# Mutating a nanobody against the acetolactate synthase 2 regulatory subunit

The target is the acetolactate synthase 2 regulatory subunit from Gammaproteobacteria.

Target sequence: MQQYQLVITANRRPETLERLLRVVRHRGFEVISLHSETQEKTLHLQLKVQSEREVELLINQLVKLPDVLDLH

Starting nanobody, numbered sequentially along the chain: QVQLQESGGGLVQAGGSLRLSCAASGNTDNIGMMGWYRQAPGKEREFVASISSSLNTYYADSVKGRFTISRDNAKNTVYLQMNSLKPEDTAVYYCAVKVSPDSYDDEEAVYWGQGTQVTVSS

The two are predicted to dock like this:
């Protein structure tokens, strides 16, 4: 069981945060903490997740989302 | 509006190398993630690699260690260096570019190239 910190920049759409969190849940990761801020055109998300799975599985799914512009 | 032009595909023997390029033109001021997807006949399009404007890179497991993605932000061009190619890498490779539109209702977030064929013979 390991914890991972992800920082995501995404397009600011009404459904963006829910869509990101749905992917996290669907891939078997538990959200431990979440901080989000909106800017003019973007959503900035700091997300700490926990799972027995490798985080690369989650990252590869998140970067496929059309609105995800950066992830680290 | 963003237009994408891929190049660099072709026929290569297994174990060989190819380098793909994709140049973006048009309204390129808001380009974020650039990347590559591929589609083999009878299969769904699959993720290969992507790179953010901050140069963070992401790879599908099937290509890690063999493929390297890079970009030149001044030229709005993304590259995919493909080494140790295998017959299962045979596909049409598509460039994809994510943009941050002026309004969330106005423009598509993702633009696609027309694709370039990569064929790896055994």
């Amino acid at each position: 069981m390991q914890q991972y910190q992800l920082v995501i920049t995404a397009n600011r759409r009404p459904e963006t945060l829910e869509r990101l969190l749905r992917v996290v849940r669907h891939r078997g990761f538990e959200v431990i903490s979440l901080h989000s801020e909106t800017q003019e055109k973007t959503l900035h998300l700091q997300l700490k997740v926990q799972s027995e799975r490798e985080v690369e599985l989650l990252i590869n799914q998140l970067v496929k989302l059309p609105d995800v512009l950066d992830l680290h | 509006q963003v237009q994408l032009q891929e190049s660099g595909g072709g026929l290569v023997q297994a174990g060989g190398s190819l380098r793909l390029s994709c140049a973006a033109s048009g309204n390129t001021d808001n380009i974020g993630m650039m990347g590559w997807y591929r589609q083999a006949p009878g299969k769904e399009r699959e993720f290969v690699a992507s790179i953010s404007s901050s140069l963070n890179t992401y790879y599908a497991d099937s290509v890690k260690g063999r493929f390297t993605i890079s970009r030149d932000n001044a030229k709005n061009t993304v590259y995919l260096q493909m080494n140790s190619l295998k017959p299962e890498d045979t596909a049409v490779y598509y460039c994809a570019v994510k943009v941050s539109p002026d309004s969330y209702d106005d423009e598509e977030a993702v633009y696609w190239g027309q694709g370039t064929q990569v064929t790896v013979s055994s």

Every structure and outcome here is a computational prediction, and none comes from an assay.

## M33I

Met33, in the binder's CDR1, rests against the target's Leu69 and shares a backbone hydrogen bond with it. What does isoleucine do here?

Predicted affinity is about the same, so the starting design remains the incumbent. Ile33 keeps both interactions and also reaches the target's Val63 and Asp70. Meanwhile, the binder's Ser52 and Ser54 lose their bonds to Asp70, Ser53 bonds to it instead, and Ser52 turns to the target's Leu71 backbone. The gains and losses may cancel.

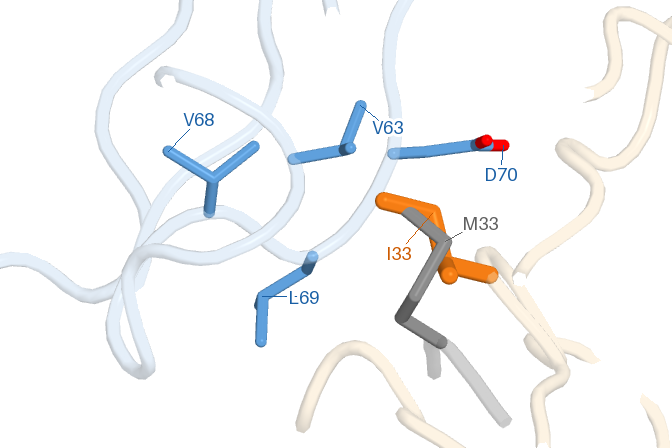
M33I beside the target's Val63, Val68, Leu69 and Asp70, with the old side chain gray, the new one orange and target residues blue. Dashes in these pictures mark polar contacts in a single prediction; a bond that most other predictions lack is treated as absent in the text.

## G32A

The binder's Gly32, also in CDR1, only grazes the target's Leu69. How does adding a methyl group affect the design?

The mutation is expected to enhance affinity, and this design becomes the incumbent. Ala32 sits against Leu69, probably covering a little hydrophobic surface that glycine, with no side chain, leaves open.

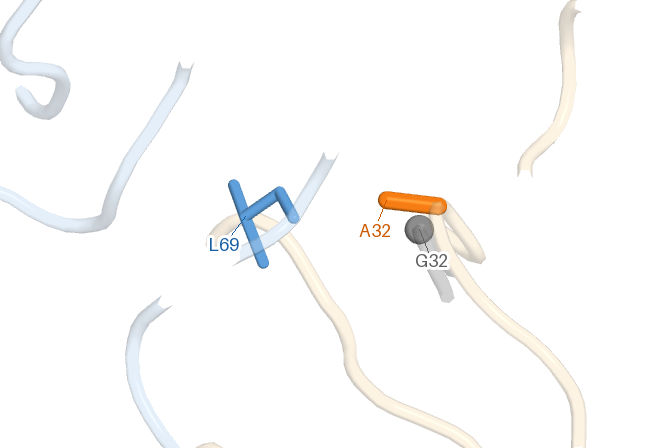
G32A next to the target's Leu69.

## K98Y

Lys98, in the binder's CDR3, hydrogen-bonds to the backbone of the target's Val63, Leu65 and Val68 and lies against Pro66. What happens with tyrosine?

Predicted affinity falls sharply, and the mutation is dropped. The binder no longer takes up a reliable position. Lysine's ammonium group can donate to several carbonyl oxygens at once where the target's helix gives way to a loop, which a bulky ring with one hydroxyl probably cannot imitate.

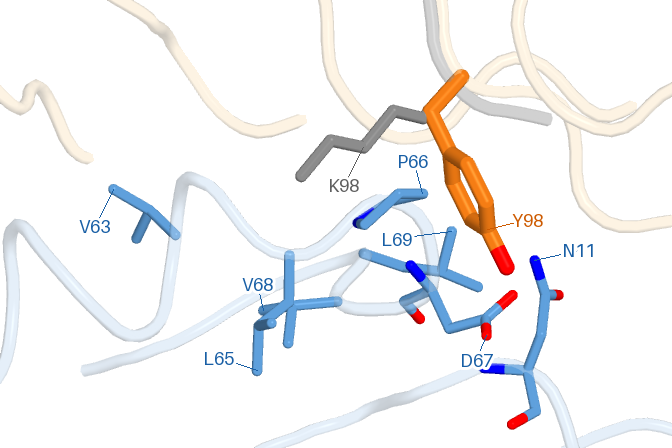
K98Y laid onto the earlier design's pose, near target residues including Val63, Leu65, Pro66 and Val68.

## M33I + D102L

In the incumbent, Met33 lies against the target's Leu69, and Asp102 in CDR3 brushes the target's Lys41. How do isoleucine and leucine fare together?

They come out behind in the prediction and are not kept. Ile33 still meets Leu69, while Leu102 contacts the target's Asn11 and bonds through its backbone to Lys41. The binder's Ser100 and Pro101 gain contacts, but its Val99 loses a backbone bond to Asn11. M33I alone makes little difference in the starting design, which casts some suspicion on D102L, though the contacts do not settle the cause.

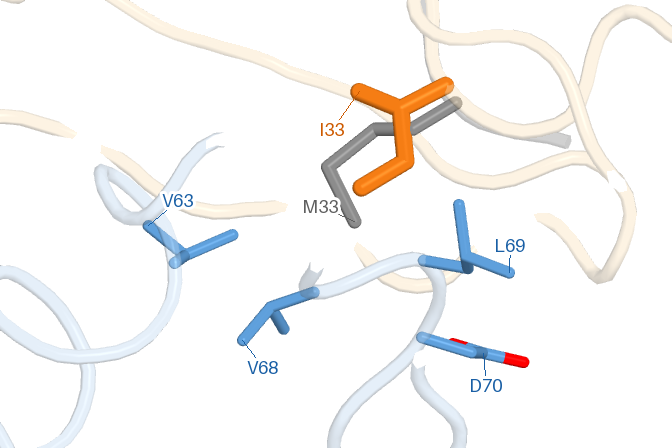
M33I with the target's Val63, Val68, Leu69 and Asp70.

## N56S

The binder's Asn56, in CDR2, hydrogen-bonds to Asp70 on a target strand. What is the effect of serine, a smaller polar residue?

The change is predicted to destabilize the complex severely, leaving the incumbent in place. No dependable binding arrangement emerges. Serine can donate a hydrogen bond, but it may be too short to reach the carboxylate from here.

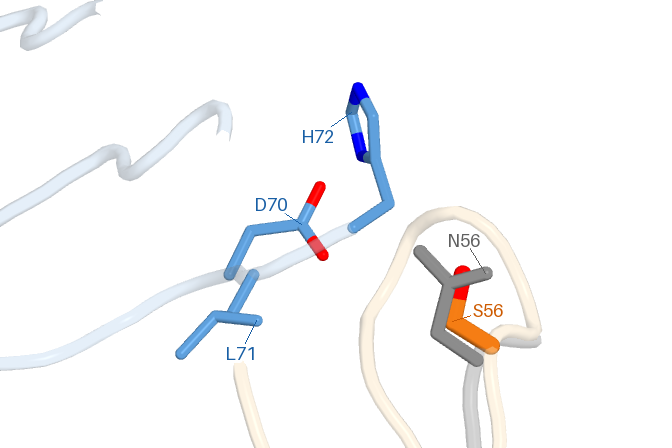
N56S near the target's Asp70, Leu71 and His72.

## N56S + K98I

The binder's Asn56 bonds to the target's Asp70, and its Lys98 engages Pro66 and the backbone around it. What follows when they become serine and isoleucine?

This design comes out far behind in the prediction, with its placement on the target uncertain, and is discarded. Isoleucine's side chain cannot donate hydrogen bonds, but N56S already causes a large loss alone, so the share due to K98I is unknown.

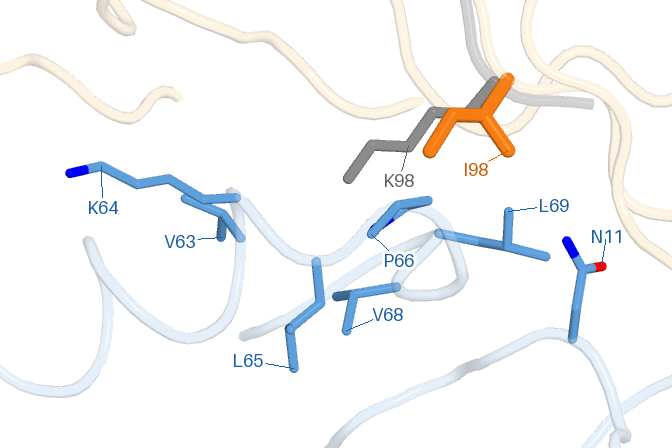
K98I laid onto the earlier design's pose, near target residues including Val63, Leu65, Pro66 and Val68.

## A109S

Ala109, in the binder's CDR3, lies just within reach of the target's Asn11, Arg13, Pro66 and Asp67. Does a hydroxyl make a difference?

The prediction scarcely moves, and the incumbent stands. Ser109 skims the same residues without finding a hydrogen-bond partner on the target. The binder's Tyr104 picks up contacts with the target's Arg12 and Glu40, to no apparent net benefit.

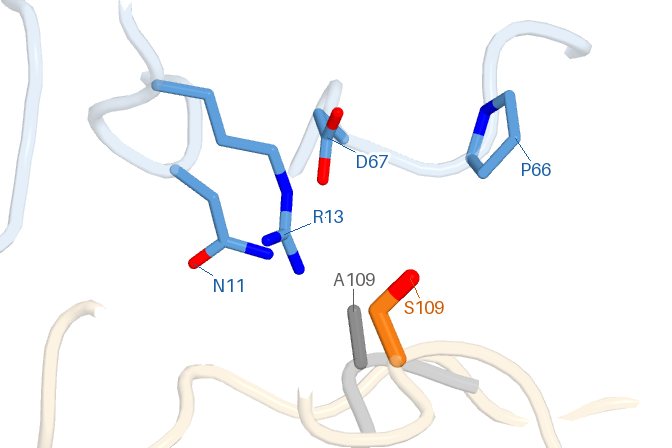
A109S with the target's Asn11, Arg13, Pro66 and Asp67.

## Y58N

The binder's Tyr58, in CDR2, nestles against the target's Ile59, Val63 and Leu71 and hydrogen-bonds to the Leu71 backbone. How does asparagine compare?

It is expected to reduce affinity greatly and is not adopted. The model cannot place this binder with any assurance. Tyrosine covers a hydrophobic patch between helix and strand while supplying a polar bond, and asparagine probably lacks both the surface and the reach.

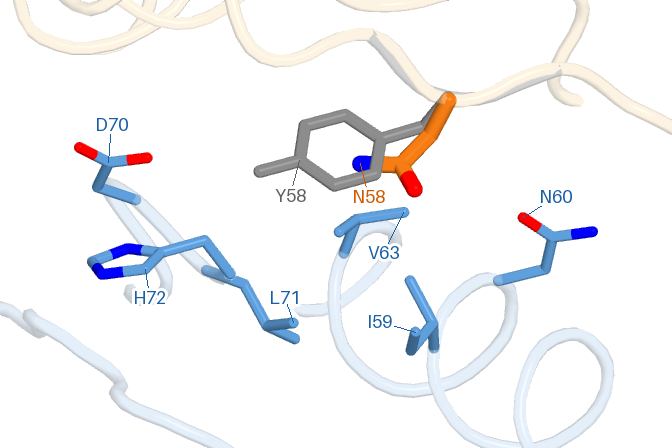
Y58N laid onto the earlier design's pose, near target residues including Ile59, Val63 and Leu71.

## S100A + V110A

In the binder's CDR3, Ser100 lightly touches the target's Asn11, Thr42 and Leu69, while Val110 leans on Pro66. What if both become alanine?

The modelled interface deteriorates, so neither mutation is kept. Ala100 stays marginal, and Ala110 has no lasting contact with the target. The binder's Val99 loses its backbone bond to Asn11, although its Tyr104 gains contact with the target's Arg12. Uncovering Pro66 is a plausible cost, but the mutations are not tested separately.

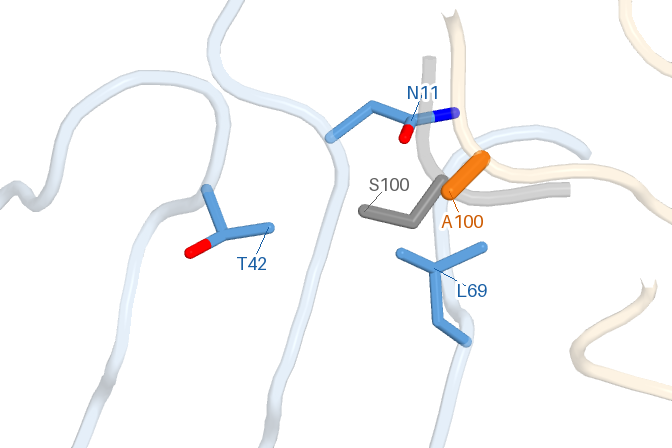
S100A near the target's Asn11, Thr42 and Leu69.

## K98L

Lys98 links the binder to the backbone of the target's Val63, Leu65 and Val68 and flanks Pro66. What does leucine do in its place?

Predicted affinity falls steeply, and lysine stays. The complex has no well-defined arrangement. Leucine offers hydrocarbon surface but no side-chain donor, so this result, like that for tyrosine, suggests that the charged tip matters.

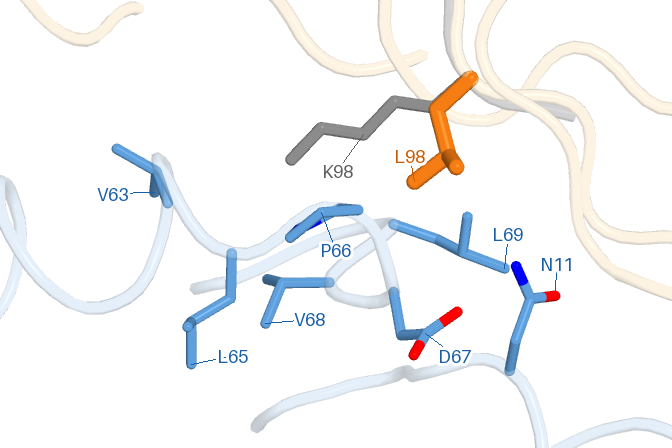
K98L laid onto the earlier design's pose, near target residues including Val63, Leu65, Pro66 and Val68.

## D102R + E108P

The binder's Asp102 has only a glancing contact with the target's Lys41, and Glu108, also in CDR3, has no steady partner on the target. How do arginine and proline change matters?

Predicted affinity rises substantially, making this the new incumbent. Pro108 settles against the target's Arg13, Pro66 and Asp67, while Arg102 still only grazes Lys41. The binder's Pro101 gains contact with Lys41, and its Tyr104 with the target's Arg12 and Pro14, although its Val99 loses the backbone bond to Asn11. Proline may both add surface and stiffen the loop, but the gain can only be credited to the pair.

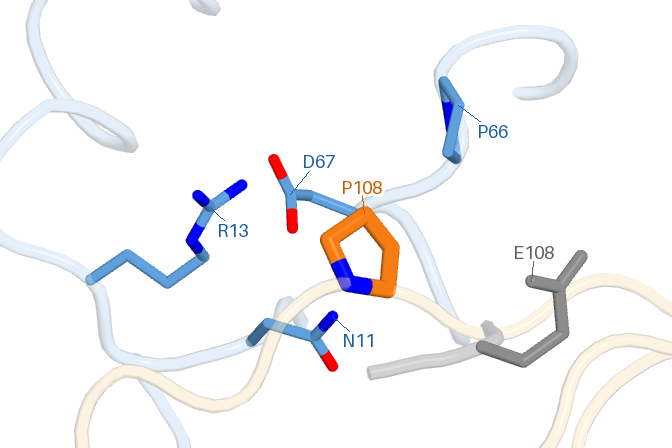
E108P with the old binder laid onto the new pose, beside the target's Asn11, Arg13, Pro66 and Asp67.

## S54N + V99L

Ser54 in the binder's CDR2 hydrogen-bonds to the target's Asp70, and Val99 in CDR3 just reaches Leu69. What comes of enlarging them to asparagine and leucine?

The modelled interface improves, and both mutations join the incumbent. Asn54 keeps the bond to Asp70, and Leu99 remains at the fringe of Leu69. The new contact comes from the binder's Pro101, which now rests on Leu69. A small shift in CDR3 or a better-placed donor could be responsible, and neither mutation is isolated.

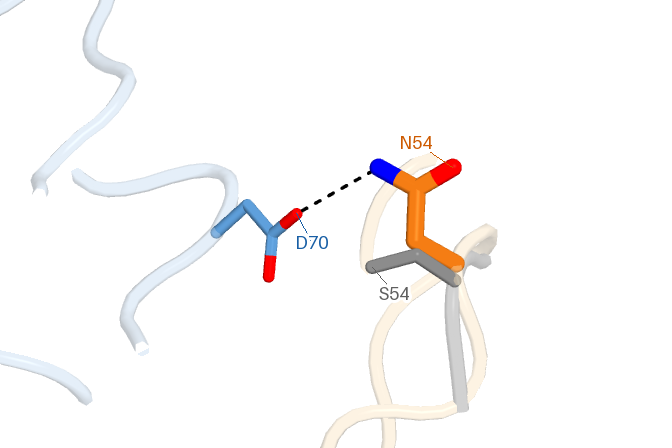
S54N next to the target's Asp70.

## Y59I + R102L

In the incumbent, Tyr59 of CDR2 bonds to the target's Asn60 and Arg102 to the target's Lys41, each through its own backbone. What happens with isoleucine and leucine, respectively?

Predicted affinity holds roughly level, so the incumbent is unchanged. Ile59 retains the bond, which needs no particular side chain. Leu102 keeps only a faint contact with Lys41, and the binder's framework Lys64 comes against the target's Glu56. Neither original side chain seems essential, unless opposing effects cancel.

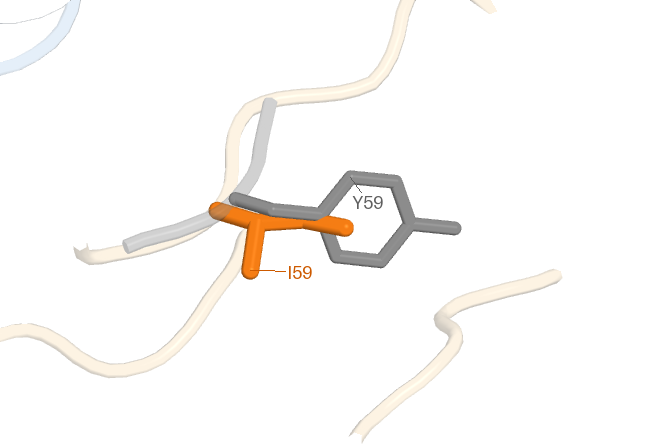
Y59I, with no target residue close enough to be drawn.

## A109R

By this point the binder's Ala109 makes no consistent contact with the target. What does a long, positively charged arginine do there?

It comes out ahead in the prediction and is carried forward. Arg109 has no steady target contact either, so the contacts do not explain the gain. An effect on the shape or charge of the acidic CDR3 is possible.

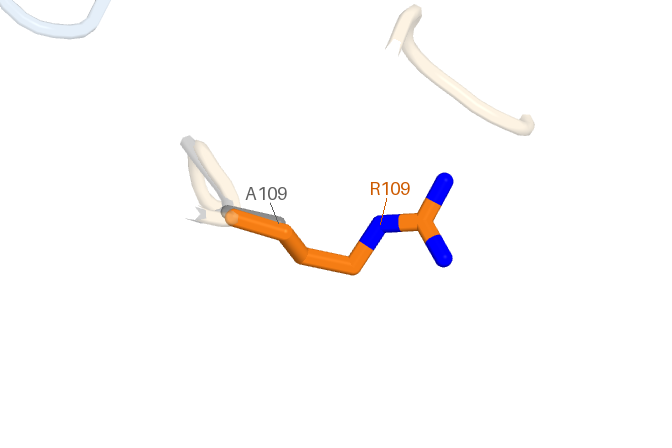
A109R, with no target residue close enough to be drawn.

## P101S + Y104L

In the binder's CDR3, Pro101 fits against the target's Asn11, Lys41 and Leu69, and Tyr104 covers Arg12 and Pro14. How does the design respond to serine and leucine?

The pair is predicted to destabilize the complex markedly and is set aside. Ser101 and the binder's Leu99 form backbone bonds to Asn11, but proline's close contacts disappear, and Leu104 reaches only Arg12. The binder's Asp105 also loses its hold on the target's Arg12, Arg13 and Pro14. Removing both rings probably loosens the loop, though their separate roles are unresolved.

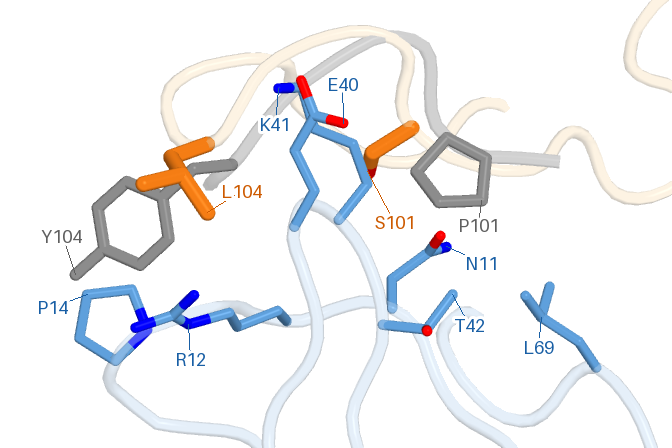
P101S + Y104L among target residues including Asn11, Arg12, Pro14, Lys41 and Leu69.

## K98V

The binder's Lys98 lies alongside the target's Pro66 while bonding to the backbone of Val63, Leu65 and Val68. How does the short, branched valine fare?

Valine is expected to reduce affinity drastically, and the incumbent keeps lysine. Even with the mutations accumulated elsewhere, no trustworthy pose is found. As with the other replacements, the likely cause is the missing ammonium group.

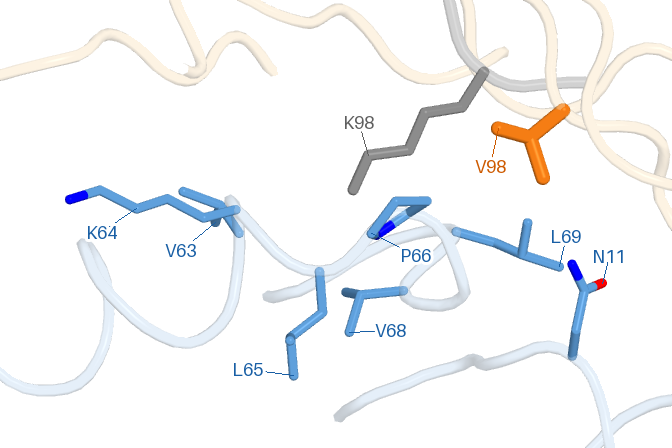
K98V near target residues including Val63, Leu65, Pro66 and Val68.

## D105N

Asp105, in the binder's CDR3, shares a backbone bond with the target's Arg12, forms a salt bridge with Arg13 and touches Pro14, while lying near the like-charged Glu15. What does removing its charge do?

The modelled interface is about as good as before, and the incumbent stays. Asn105 preserves the backbone bond and the Pro14 contact. Attraction to Arg13 and repulsion from Glu15 vanish together, and may offset each other.

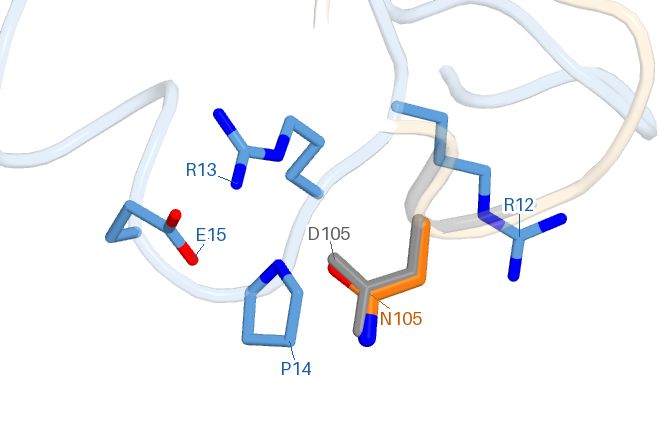
D105N with the target's Arg12, Arg13, Pro14 and Glu15.

## S103Q

The binder's Ser103, in CDR3, makes only passing contact with the target's Lys41. What is the effect of the longer glutamine?

Predicted affinity falls a long way, and serine is retained. Gln103 is just as peripheral, but the binder's Pro101 leaves the target's Leu69, and its Asp105 loses the bonds to Arg12 and Arg13. The binder's Arg109 gains a salt bridge with the target's Asp67 while pressing against the like-charged Arg13. Glutamine seems to act indirectly, by rearranging the loop.

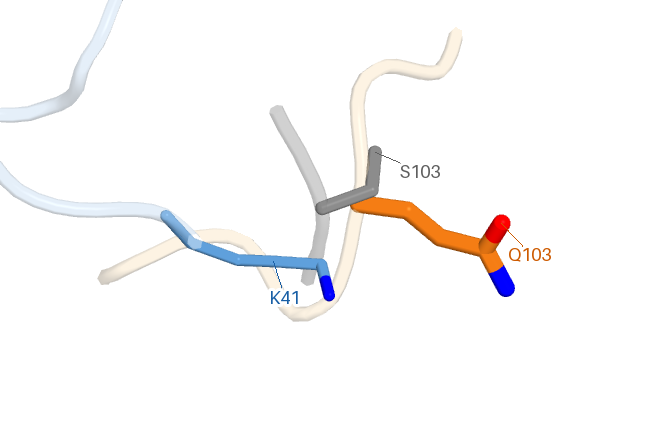
S103Q near the target's Lys41.

## The final design

The best design overall carries G32A + S54N + V99L + D102R + E108P + A109R. It comes out far ahead of the start in the prediction, with a confidently modelled interface.

Final sequence: QVQLQESGGGLVQAGGSLRLSCAASGNTDNIAMMGWYRQAPGKEREFVASISSNLNTYYADSVKGRFTISRDNAKNTVYLQMNSLKPEDTAVYYCAVKLSPRSYDDEPRVYWGQGTQVTVSS

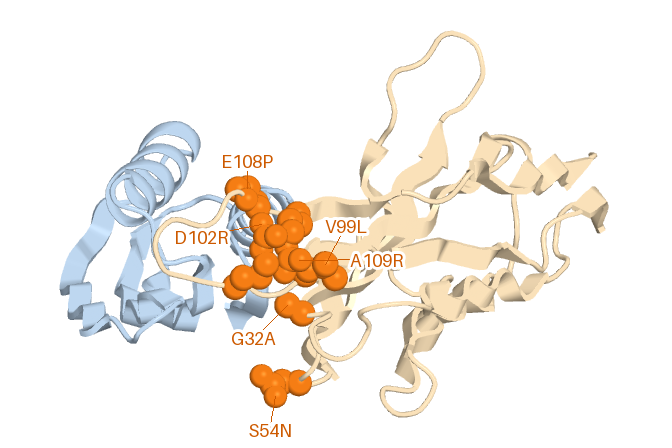
The whole final complex, with the target pale blue, the binder pale orange and side chains that differ from the start as orange spheres.

## What does this target want from a binder?

The predictions favor keeping the binder's Lys98 to bond with the backbone around the target's Pro66, Tyr58 to cover Ile59, Val63 and Leu71, and Asn56 to reach Asp70. Every replacement tried at these positions brings a large predicted loss. The binder's Ser52 and Asn54 add polar partners for Asp70, while its nonpolar Ala32, Met33 and Pro101 suit the target's Leu69.

In CDR3, the predictions favor rings against the target's loops, with Tyr104 on Arg12 and Pro14, and Pro108 on Arg13 and Pro66, though the evidence comes from paired mutations. Arginine is favored at binder position 109 for unclear reasons. Position 33 accepts isoleucine alone, and position 105 accepts a neutral amide.

The predictions argue against aromatic or aliphatic residues at binder position 98, shortening 56 or 58, glutamine at 103, and trimming 100 and 110 or 101 and 104 together. Even a side chain that hardly meets the target may matter by holding its neighbours in place.